Side-chain swaps in a nanobody against a DUF1365 family protein

The target is a DUF1365 family protein from Gammaproteobacteria.

Target sequence: MISGIYQGSVRHRRFSPVDHKFTYSLYMLAIDLDETDSVLSQSWVLGHKWFNPLRIKRNDHFKNSALSFKQTVIEQVNTLTDSPLHIEQTRVVMVSQARCFGLYFSPANFYFCYAKNADGHEACQYMLAEVSNTPWNQKHYYLIDLDRTKRNEPLINKKVFHVSPFMQMEMEYRWKITPPKNNLLVHIENWPLHNSPSTGQIDKVFDATVALKKVPITHRNLVKLIMTTPVMTAKIFAGIYWQALKLFIKRVPFIGHPESK

Starting nanobody, numbered sequentially along the chain: ELQLVESGGGLVQAGGSLTVSCAASGFTSSYPLMGWSRQAPGKERELVAGIYKNGYTFYADTVKGRFTISRDNAKNTLYLQMNSLKPEDTAMYYCARKPNRYPSNLFDFDYWGQGTQVTVSG

Co-folded model of the target and the binder:
Amino acid sequence: MISGIYQGSVRHRRFSPVDHKFTYSLYMLAIDLDETDSVLSQSWVLGHKWFNPLRIKRNDHFKNSALSFKQTVIEQVNTLTDSPLHIEQTRVVMVSQARCFGLYFSPANFYFCYAKNADGHEACQYMLAEVSNTPWNQKHYYLIDLDRTKRNEPLINKKVFHVSPFMQMEMEYRWKITPPKNNLLVHIENWPLHNSPSTGQIDKVFDATVALKKVPITHRNLVKLIMTTPVMTAKIFAGIYWQALKLFIKRVPFIGHPESK
Amino acid sequence: ELQLVESGGGLVQAGGSLTVSCAASGFTSSYPLMGWSRQAPGKERELVAGIYKNGYTFYADTVKGRFTISRDNAKNTLYLQMNSLKPEDTAMYYCARKPNRYPSNLFDFDYWGQGTQVTVSG
């Protein structure tokens, strides 16, 4: 089964203006949206209903949609690319935390889209990142085109940051992504642009790494998961993870600081 | 600054057909995505069809095969042809456009008018 439980760690490091490092344990469920019925048949622990300890609730992801879940993800990707996906030729793997005993906290969700390449082999073409802005609970979507990645070479995006109303700073984002198989890796680095070597460690502002390993979705593993997912740790994760992710993602600027309007 | 104006709604019997249209003024039809949403009484607004700049279309499962979205770029007009109408299709229908902005949420459309009522009896 392609779907699985992914367990491991998240590391956040900020190098400017002051050093700050934070590491914590994390799980995520990877669910192939074509396997949902098979996944939910493995155990009563994971389901759609309010009485399931782990719950996949449609409205936790894409509210107010008459489209199927898979179609909604595909159309969200298609608004961000000139190379659209077609549902009949695409597999979508959602990587998210589930609602646990009624509590939902998943500040970043990933959707991996697999399509046939020019050779006729199925390859992961896109990763759609869904980032939630707590406490406002607004969701933002970022598309990473993996078709341009040669093996494990970083994807590079350039963005302009406003440091003040009168100053802009150009930033480079470097991504390294391993789509979910036996392992899942999402690594991002934030670098200011300079004339000196851009690969130098001295100029790195921030990085974050999500590194997870697959275990099968079984009744035993799901029971183990709910026994090892403490509510108190989730509250600490919400505070610290939100601050770290906010600094990381919210520093992806538009020209003009977003004011509430 | 100009509004999208919906028209063509009305009362129709179950199994019938109706075309609603949405005229845009002030801008060319270069928007990356336009769509139709509907809101039935007591329900939340839902996207039922969309059309991309390149002509690719998509539909909600509940209307697939019965509804057809199209765009006349010369007139800056968006159409929704609704066939085999059911009482469940009764709703206020809104057209919308999606600005070319990043980051983007599929459901963050600009809504520009009052909508047009479609009522299916029987």
């Amino acid at each position: 089964m392609i779907s699985g439980i992914y367990q491991g760690s998240v590391r956040h490091r900020r190098f400017s203006p002051v050093d700050h490092k934070f590491t914590y344990s994390l799980y995520m469920l990877a669910i192939d949206l074509d396997e949902t019925d098979s996944v939910l048949s493995q155990s009563w622990v994971l389901g759609h209903k309010w009485f399931n300890p782990l719950r996949i609730k449609r409205n936790d992801h894409f509210k107010n949609s008459a489209l199927s879940f898979k179609q909604t993800v595909i159309e969200q990707v298609n608004t961000l690319t000139d190379s659209p996906l077609h549902i009949e030729q695409t597999r979508v793997v959602m990587v998210s935390q589930a609602r646990c005993f009624g509590l939902y906290f998943s500040p970043a969700n990933f959707y991996f889209c697999y399509a046939k390449n020019a050779d006729g082999h199925e390859a992961c073409q896109y990763m759609l990142a869904e980032v939630s802005n707590t406490p406002w609970n607004q969701k933002h979507y970022y598309l990473i085109d993996l078709d341009r990645t040669k093996r494990n070479e970083p994807l590079i995006n350039k963005k302009v940051f406003h440091v003040s109303p009168f100053m802009q700073m150009e930033m480079e984002y470097r991504w390294k992504i391993t789509p979910p198989k036996n392992n899942l890796l999402v690594h991002i680095e934030n670098w200011p642009l300079h004339n000196s070597p851009s690969t130098g460690q001295i100029d790195k502002v921030f990085d974050a790494t999500v590194a997870l390993k697959k275990v099968p979705i079984t009744h035993r593993n799901l029971v183990k998961l709910i026994m090892t997912t403490p509510v108190m740790t989730a509250k600490i994760f919400a505070g610290i993870y939100w601050q770290a992710l906010k600094l990381f993602i919210k520093r992806v600027p538009f020209i003009g600081h977003p004011e509430s309007k | 600054e100009l509004q999208l104006v919906e028209s063509g709604g009305g009362l129709v019997q179950a199994g019938g057909s109706l075309t609603v249209s949405c005229a845009a003024s002030g801008f060319t039809s270069s928007y990356p995505l336009m769509g139709w949403s509907r809101q039935a009484p007591g329900k939340e607004r839902e996207l039922v069809a969309g059309i991309y700049k390149n002509g690719y279309t998509f539909y909600a499962d509940t209307v697939k095969g019965r509804f057809t979205i199209s765009r006349d770029n010369a007139k800056n007009t968006l159409y929704l042809q609704m066939n085999s109408l059911k009482p469940e299709d009764t709703a206020m229908y809104y057209c919308a456009r999606k600005p070319n902005r990043y980051p983007s949420n599929l459901f963050d459309f600009d809504y520009w008018g009052q909508g047009t009522q479609v009522t299916v009896s029987g």

Every structure and outcome here is computed, and none has been checked by experiment.

1. The first design is Y102N/L106I, both in CDR3. Tyr102 only grazes the target, while Leu106 rests on the target's helical Glu75 and Gln76 and hydrogen-bonds to Gln76 through its backbone. Introduced into the binder, the pair improves predicted affinity, making this the current lead. Ile106 keeps those contacts and adds target Thr79, while Asn102 has no steady partner. Binder Pro103 gains a backbone hydrogen bond to target Tyr141, and binder Glu44 loses its bond to target Asn64. The loop may sit better, but neither swap can be credited alone.

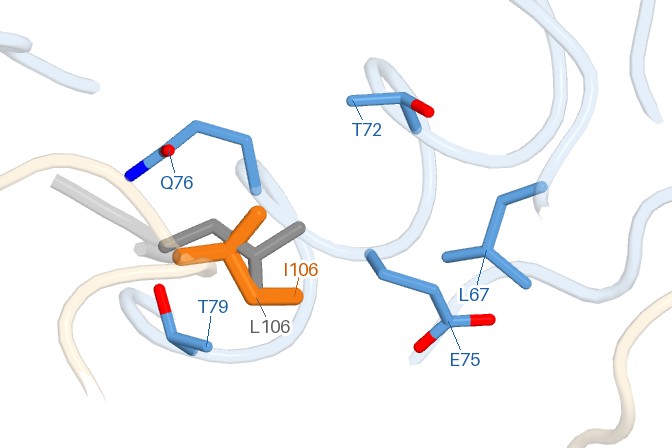
L106I, with the old side chain in gray, the new one in orange, and target residues including Glu75, Gln76 and Thr79 in blue. In every panel, a dashed line is a polar contact in that particular model; the text counts only contacts that most of the models share.

2. N102T/I106H changes the uninvolved Asn102 along with Ile106, which lies against target Glu75, Gln76 and Thr79. Predicted engagement of the target wanes sharply, and the current lead stays. The model cannot place this variant reliably, so its contacts are unknown. A polar ring may fit poorly where an aliphatic side chain meets the helix.

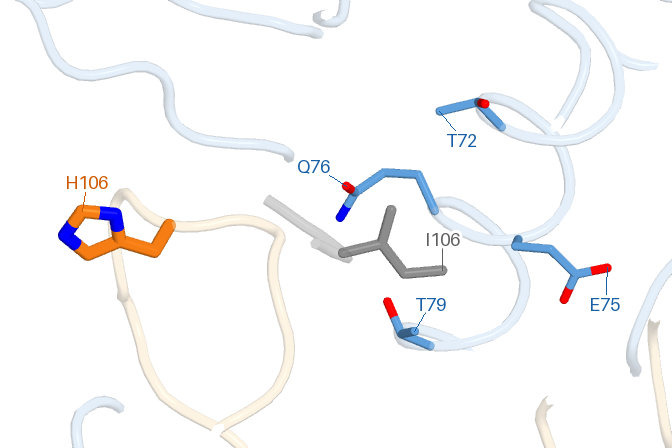
I106H laid onto the earlier design's pose, beside target Thr72, Glu75, Gln76 and Thr79.

3. L33F/Y56R alters CDR1 and CDR2. Leu33 just brushes target Thr79, while Tyr56 hydrogen-bonds to target Glu75 and leans on His86. Per the model, the pair probably impairs recognition, so it is dropped. No dependable pose emerges. Arginine could in principle pair with Glu75, but it may not replace the packing of a tyrosine ring, and the added bulk at 33 could also contribute.

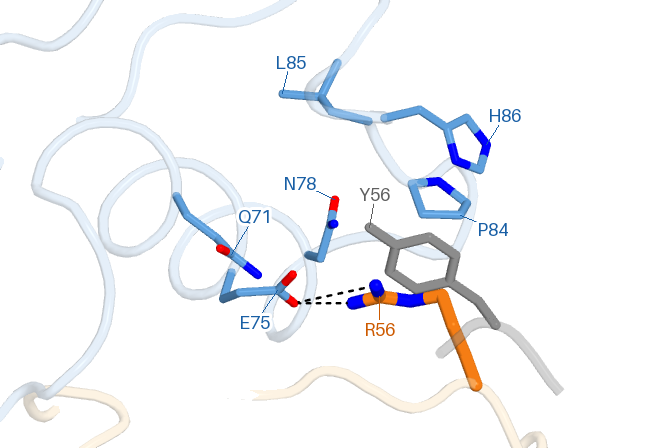
Y56R among target Glu75, Asn78, Pro84 and His86.

4. I106L/F107N restores leucine at the helix contact and replaces Phe107, which nestles against target Ser65, Leu67 and Thr72. Together these swaps compromise predicted affinity, and the current lead is unchanged. The binding geometry is uncertain. Since leucine fits at 106 in the starting design, the likelier cause is trading a large hydrophobic ring for a small amide at 107.

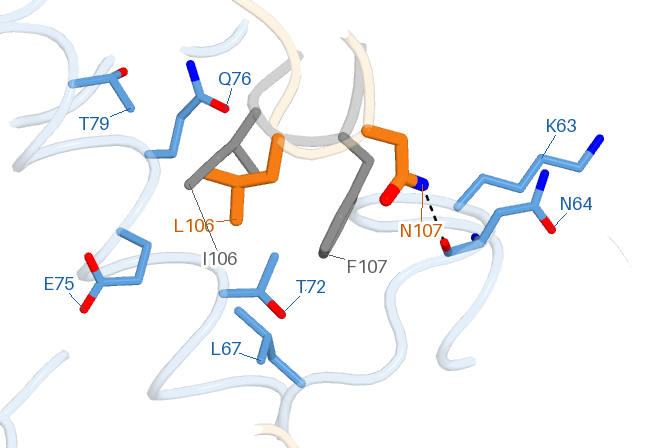
I106L/F107N with target Leu67, Thr72, Glu75 and Gln76.

5. N100M/I106Q pairs a swap at CDR3's Asn100, which has no lasting target contact, with another at Ile106 on the target helix. Modelled engagement falls steeply, and neither swap is kept. With no trustworthy pose, my inference is that glutamine brings a polar group into a spot better served by hydrocarbon, though an effect of Met100 cannot be excluded.

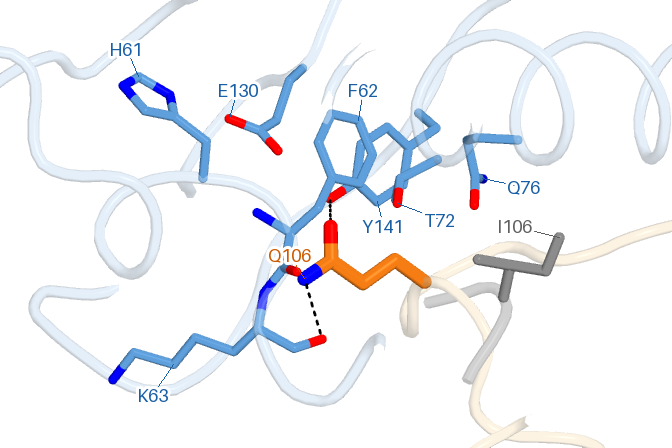
I106Q with target Phe62, Lys63, Thr72, Gln76 and Tyr141.

6. R101Y/I106M replaces Arg101, another CDR3 residue without a steady partner, and again changes the isoleucine facing target Glu75, Gln76 and Thr79. Per the model, recognition is probably much impaired, so the current lead stands. The complex is again poorly defined. Methionine is hydrophobic but long and flexible, which hints that a compact, branched shape matters at 106, unless Tyr101 is responsible.

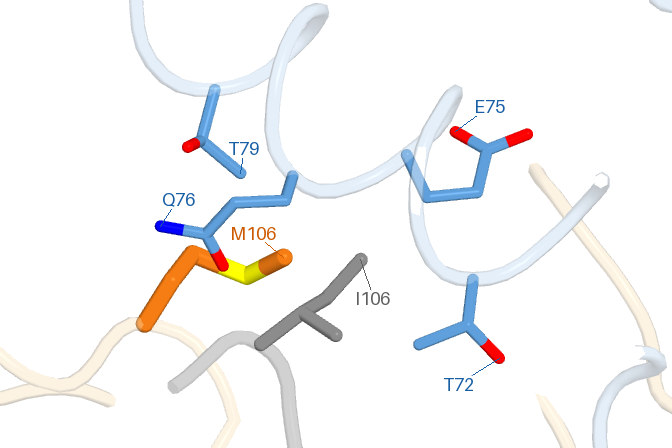
I106M next to target Thr72, Glu75, Gln76 and Thr79.

7. F58L/K98N changes Phe58 in CDR2, which covers target Leu67 and Glu75, and Lys98 in CDR3, which touches target Thr79. Built into the binder, the swaps give a far lower predicted affinity and are discarded. The model finds no convincing placement. Both side chains get shorter, so lost packing is plausible, but their shares cannot be separated.

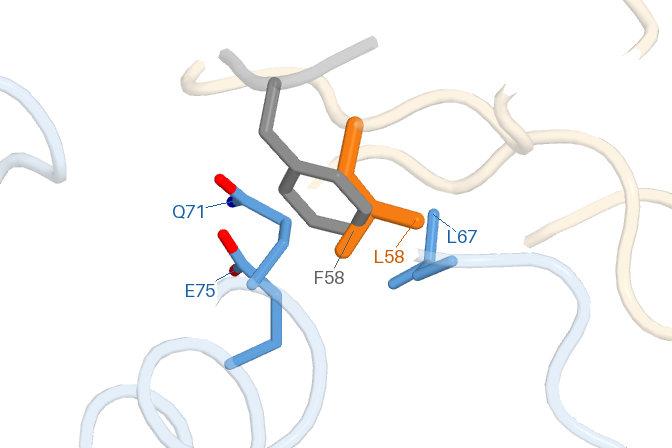
F58L beside target Leu67, Gln71 and Glu75.

8. Next is Y52L/P103L. Tyr52 in CDR2 hydrogen-bonds to both the side chain and backbone of target Glu75 and contacts Asn78 and Thr79. Pro103 in CDR3 lies on target Tyr141, their backbones hydrogen-bonded. Predicted engagement intensifies, and this becomes the current lead. Leu52 gives up the Glu75 bonds but still meets Asn78 and Thr79, while Leu103 packs against target His140. Those bonds appear dispensable here, and either leucine may offer a better nonpolar fit.

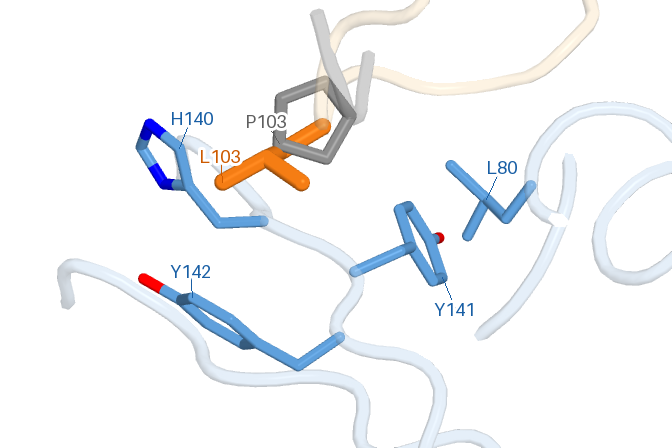
P103L with target Leu80, His140, Tyr141 and Tyr142.

9. L33S/Y56L replaces Leu33, now resting on target Thr79, and Tyr56, which bonds to target Glu75 and lies against Pro84 and His86. The model suggests severely impaired recognition, so both swaps are left behind. There is no reliable structure to inspect. Leucine cannot supply tyrosine's hydrogen bond and serine offers little packing surface, so either loss could matter.

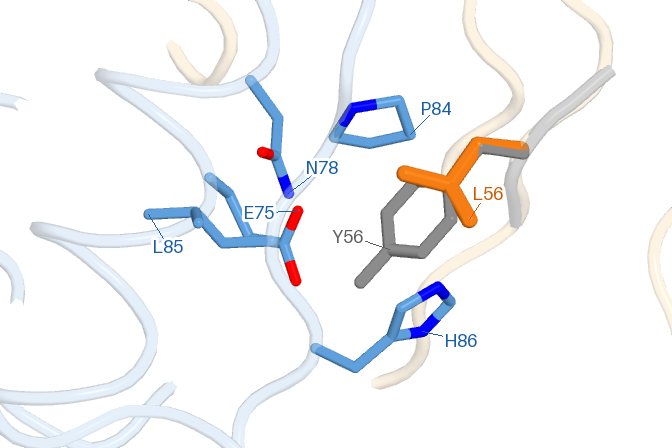
Y56L laid onto the earlier design's pose, near target Glu75, Asn78, Pro84 and His86.

10. N100R/F107D puts charges at Asn100, still without a steady contact, and at Phe107, which sits on target Ser65, Leu67 and Thr72. The resulting binder has a reduced predicted affinity, and the current lead holds. Arg100 finds no stable partner, and Asp107 only skims target Lys63, Asn64, Ser65 and Thr72. The nearby lysine apparently does not make up for the ring's lost packing.

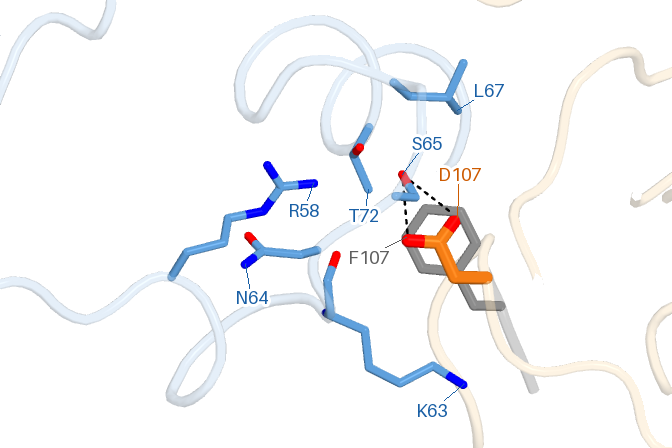
F107D with the old binder laid onto the new pose, near target Lys63, Ser65, Leu67 and Thr72.

11. L52Y/F107N returns tyrosine to 52, where leucine touches target Asn78 and Thr79, and again removes the ring facing target Ser65, Leu67 and Thr72. Computed engagement drops heavily, and the design is set aside. Its pose is unresolved. Both designs carrying Asn107 lose ground, which points toward that swap, although the tyrosine may add to the cost.

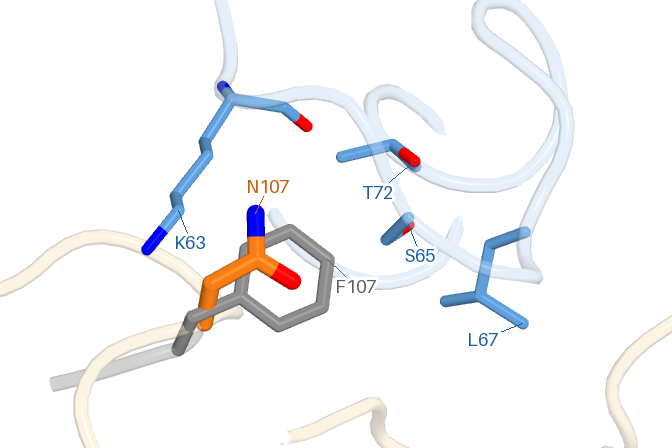
F107N laid onto the earlier design's pose, with target Lys63, Ser65, Leu67 and Thr72.

12. P32V/I106L changes Pro32 in CDR1, which makes no consistent contact, and Ile106, on target Glu75, Gln76 and Thr79. Per the model, the pair probably enhances recognition greatly, and it becomes the current lead. Val32 now reaches Thr79, while Leu106 trades Thr79 for target Thr72 and keeps its other contacts. Binder Tyr56 gains a hydrogen bond to target Asn78. Since the opposite swap at 106 accompanies a gain in design 1, the benefit may come from Val32 or from how the two residues share the helix.

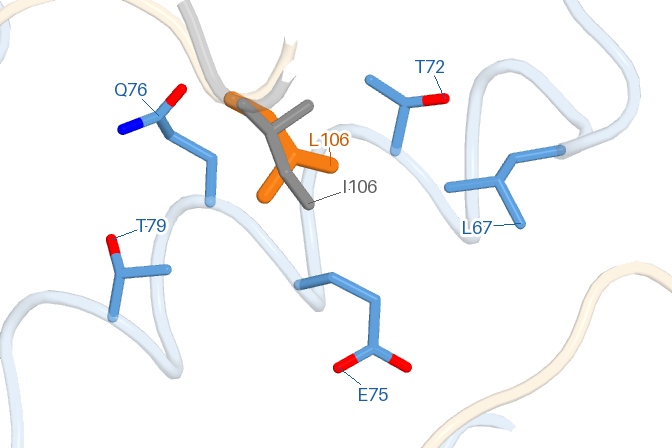
I106L against target Thr72, Glu75, Gln76 and Thr79.

13. S104V/N105L makes two polar CDR3 residues hydrophobic. Ser104 bonds through its backbone to target Gln76, and Asn105 contacts target Phe62 and Tyr141. In the binder, these swaps badly compromise predicted affinity and are not carried forward. Val104 loses the Gln76 bond and hardly reaches Tyr141, Leu105 retains only Tyr141, and a backbone bond between binder Leu103 and Tyr141 disappears. The new side chains may distort the loop enough to misalign its backbone.

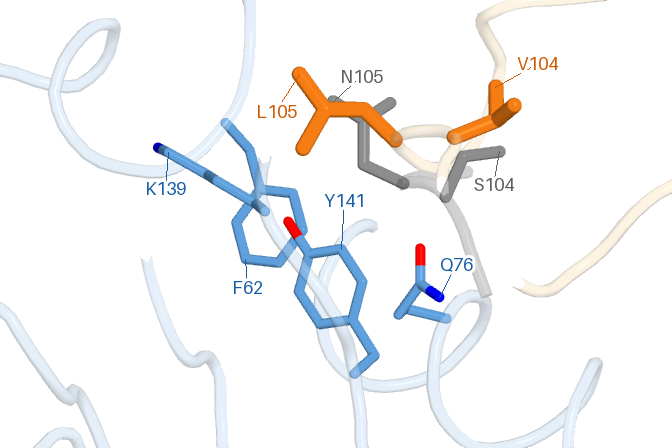
S104V/N105L with target Phe62, Gln76, Lys139 and Tyr141.

14. Y56L/F58T removes two CDR2 rings. Tyr56 bonds to target Glu75 and Asn78 and lies on Pro84 and His86, while Phe58 covers target Leu67 and Glu75. Engagement is predicted to weaken drastically, leaving the current lead in place. The model settles on no clear arrangement. As in designs 3, 7 and 9, losing aromatic surface here is a reasonable explanation, though neither ring is tested alone.

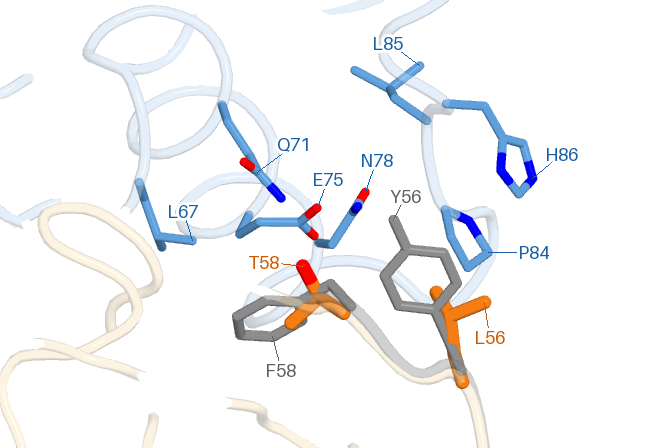
Y56L/F58T laid onto the earlier design's pose, with target Leu67, Glu75, Asn78 and His86.

15. R101I/F107L swaps Arg101, which has no regular partner, and Phe107, now touching target Lys63, Ser65, Leu67 and Thr72. Per the model, recognition probably suffers greatly, and neither swap is adopted. The placement is too uncertain to read contacts from. Hydrophobicity alone may not suffice at 107, since leucine lacks the ring's broad face, but Ile101 could also disturb the loop.

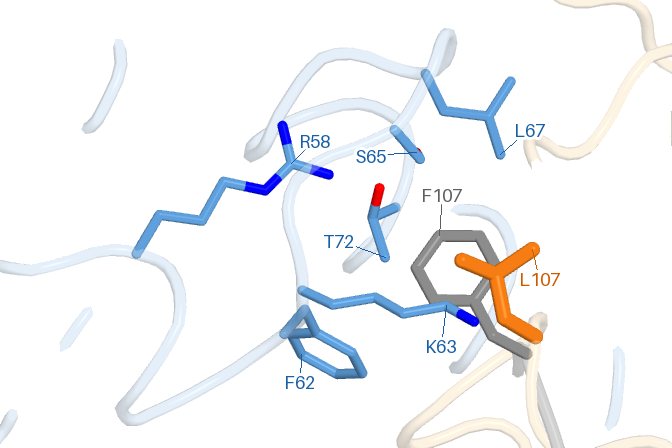
F107L laid onto the earlier design's pose, beside target Lys63, Ser65, Leu67 and Thr72.

Design 12 is the best overall, with predicted binding far better than that of the start and a confidently modelled interface. It carries P32V/Y52L/Y102N/P103L, with position 106 back at its original leucine.

Final sequence: ELQLVESGGGLVQAGGSLTVSCAASGFTSSYVLMGWSRQAPGKERELVAGILKNGYTFYADTVKGRFTISRDNAKNTLYLQMNSLKPEDTAMYYCARKPNRNLSNLFDFDYWGQGTQVTVSG

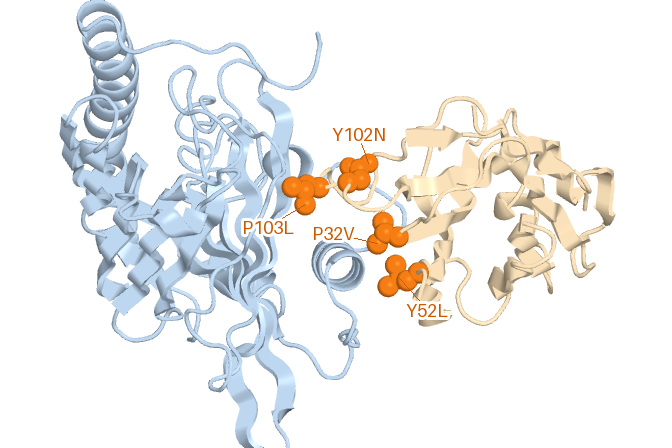
The whole final complex, with the target in pale blue, the binder in pale orange, and side chains that differ from the start as orange spheres.

The predictions favor a binder that covers the target helix from Thr72 to Thr79 with compact, branched aliphatic side chains: valine at binder position 32, leucine at 52, and leucine or isoleucine at 106. They also favor three binder aromatics. Tyr56 hydrogen-bonds to target Glu75 and Asn78, while Phe58 and Phe107 pack around target Leu67. In CDR3, leucine at 103 followed by the small polar Ser104 and Asn105 goes with backbone hydrogen bonds to target Tyr141 and Gln76. Binder positions 100 to 102 contribute little direct contact.

The predictions disfavor designs that replace any of those three rings, put histidine, glutamine or methionine at 106, or make 104 and 105 hydrophobic together. Because every design changes two residues at once, these preferences are firmest at 56, 106 and 107, where several different pairs agree.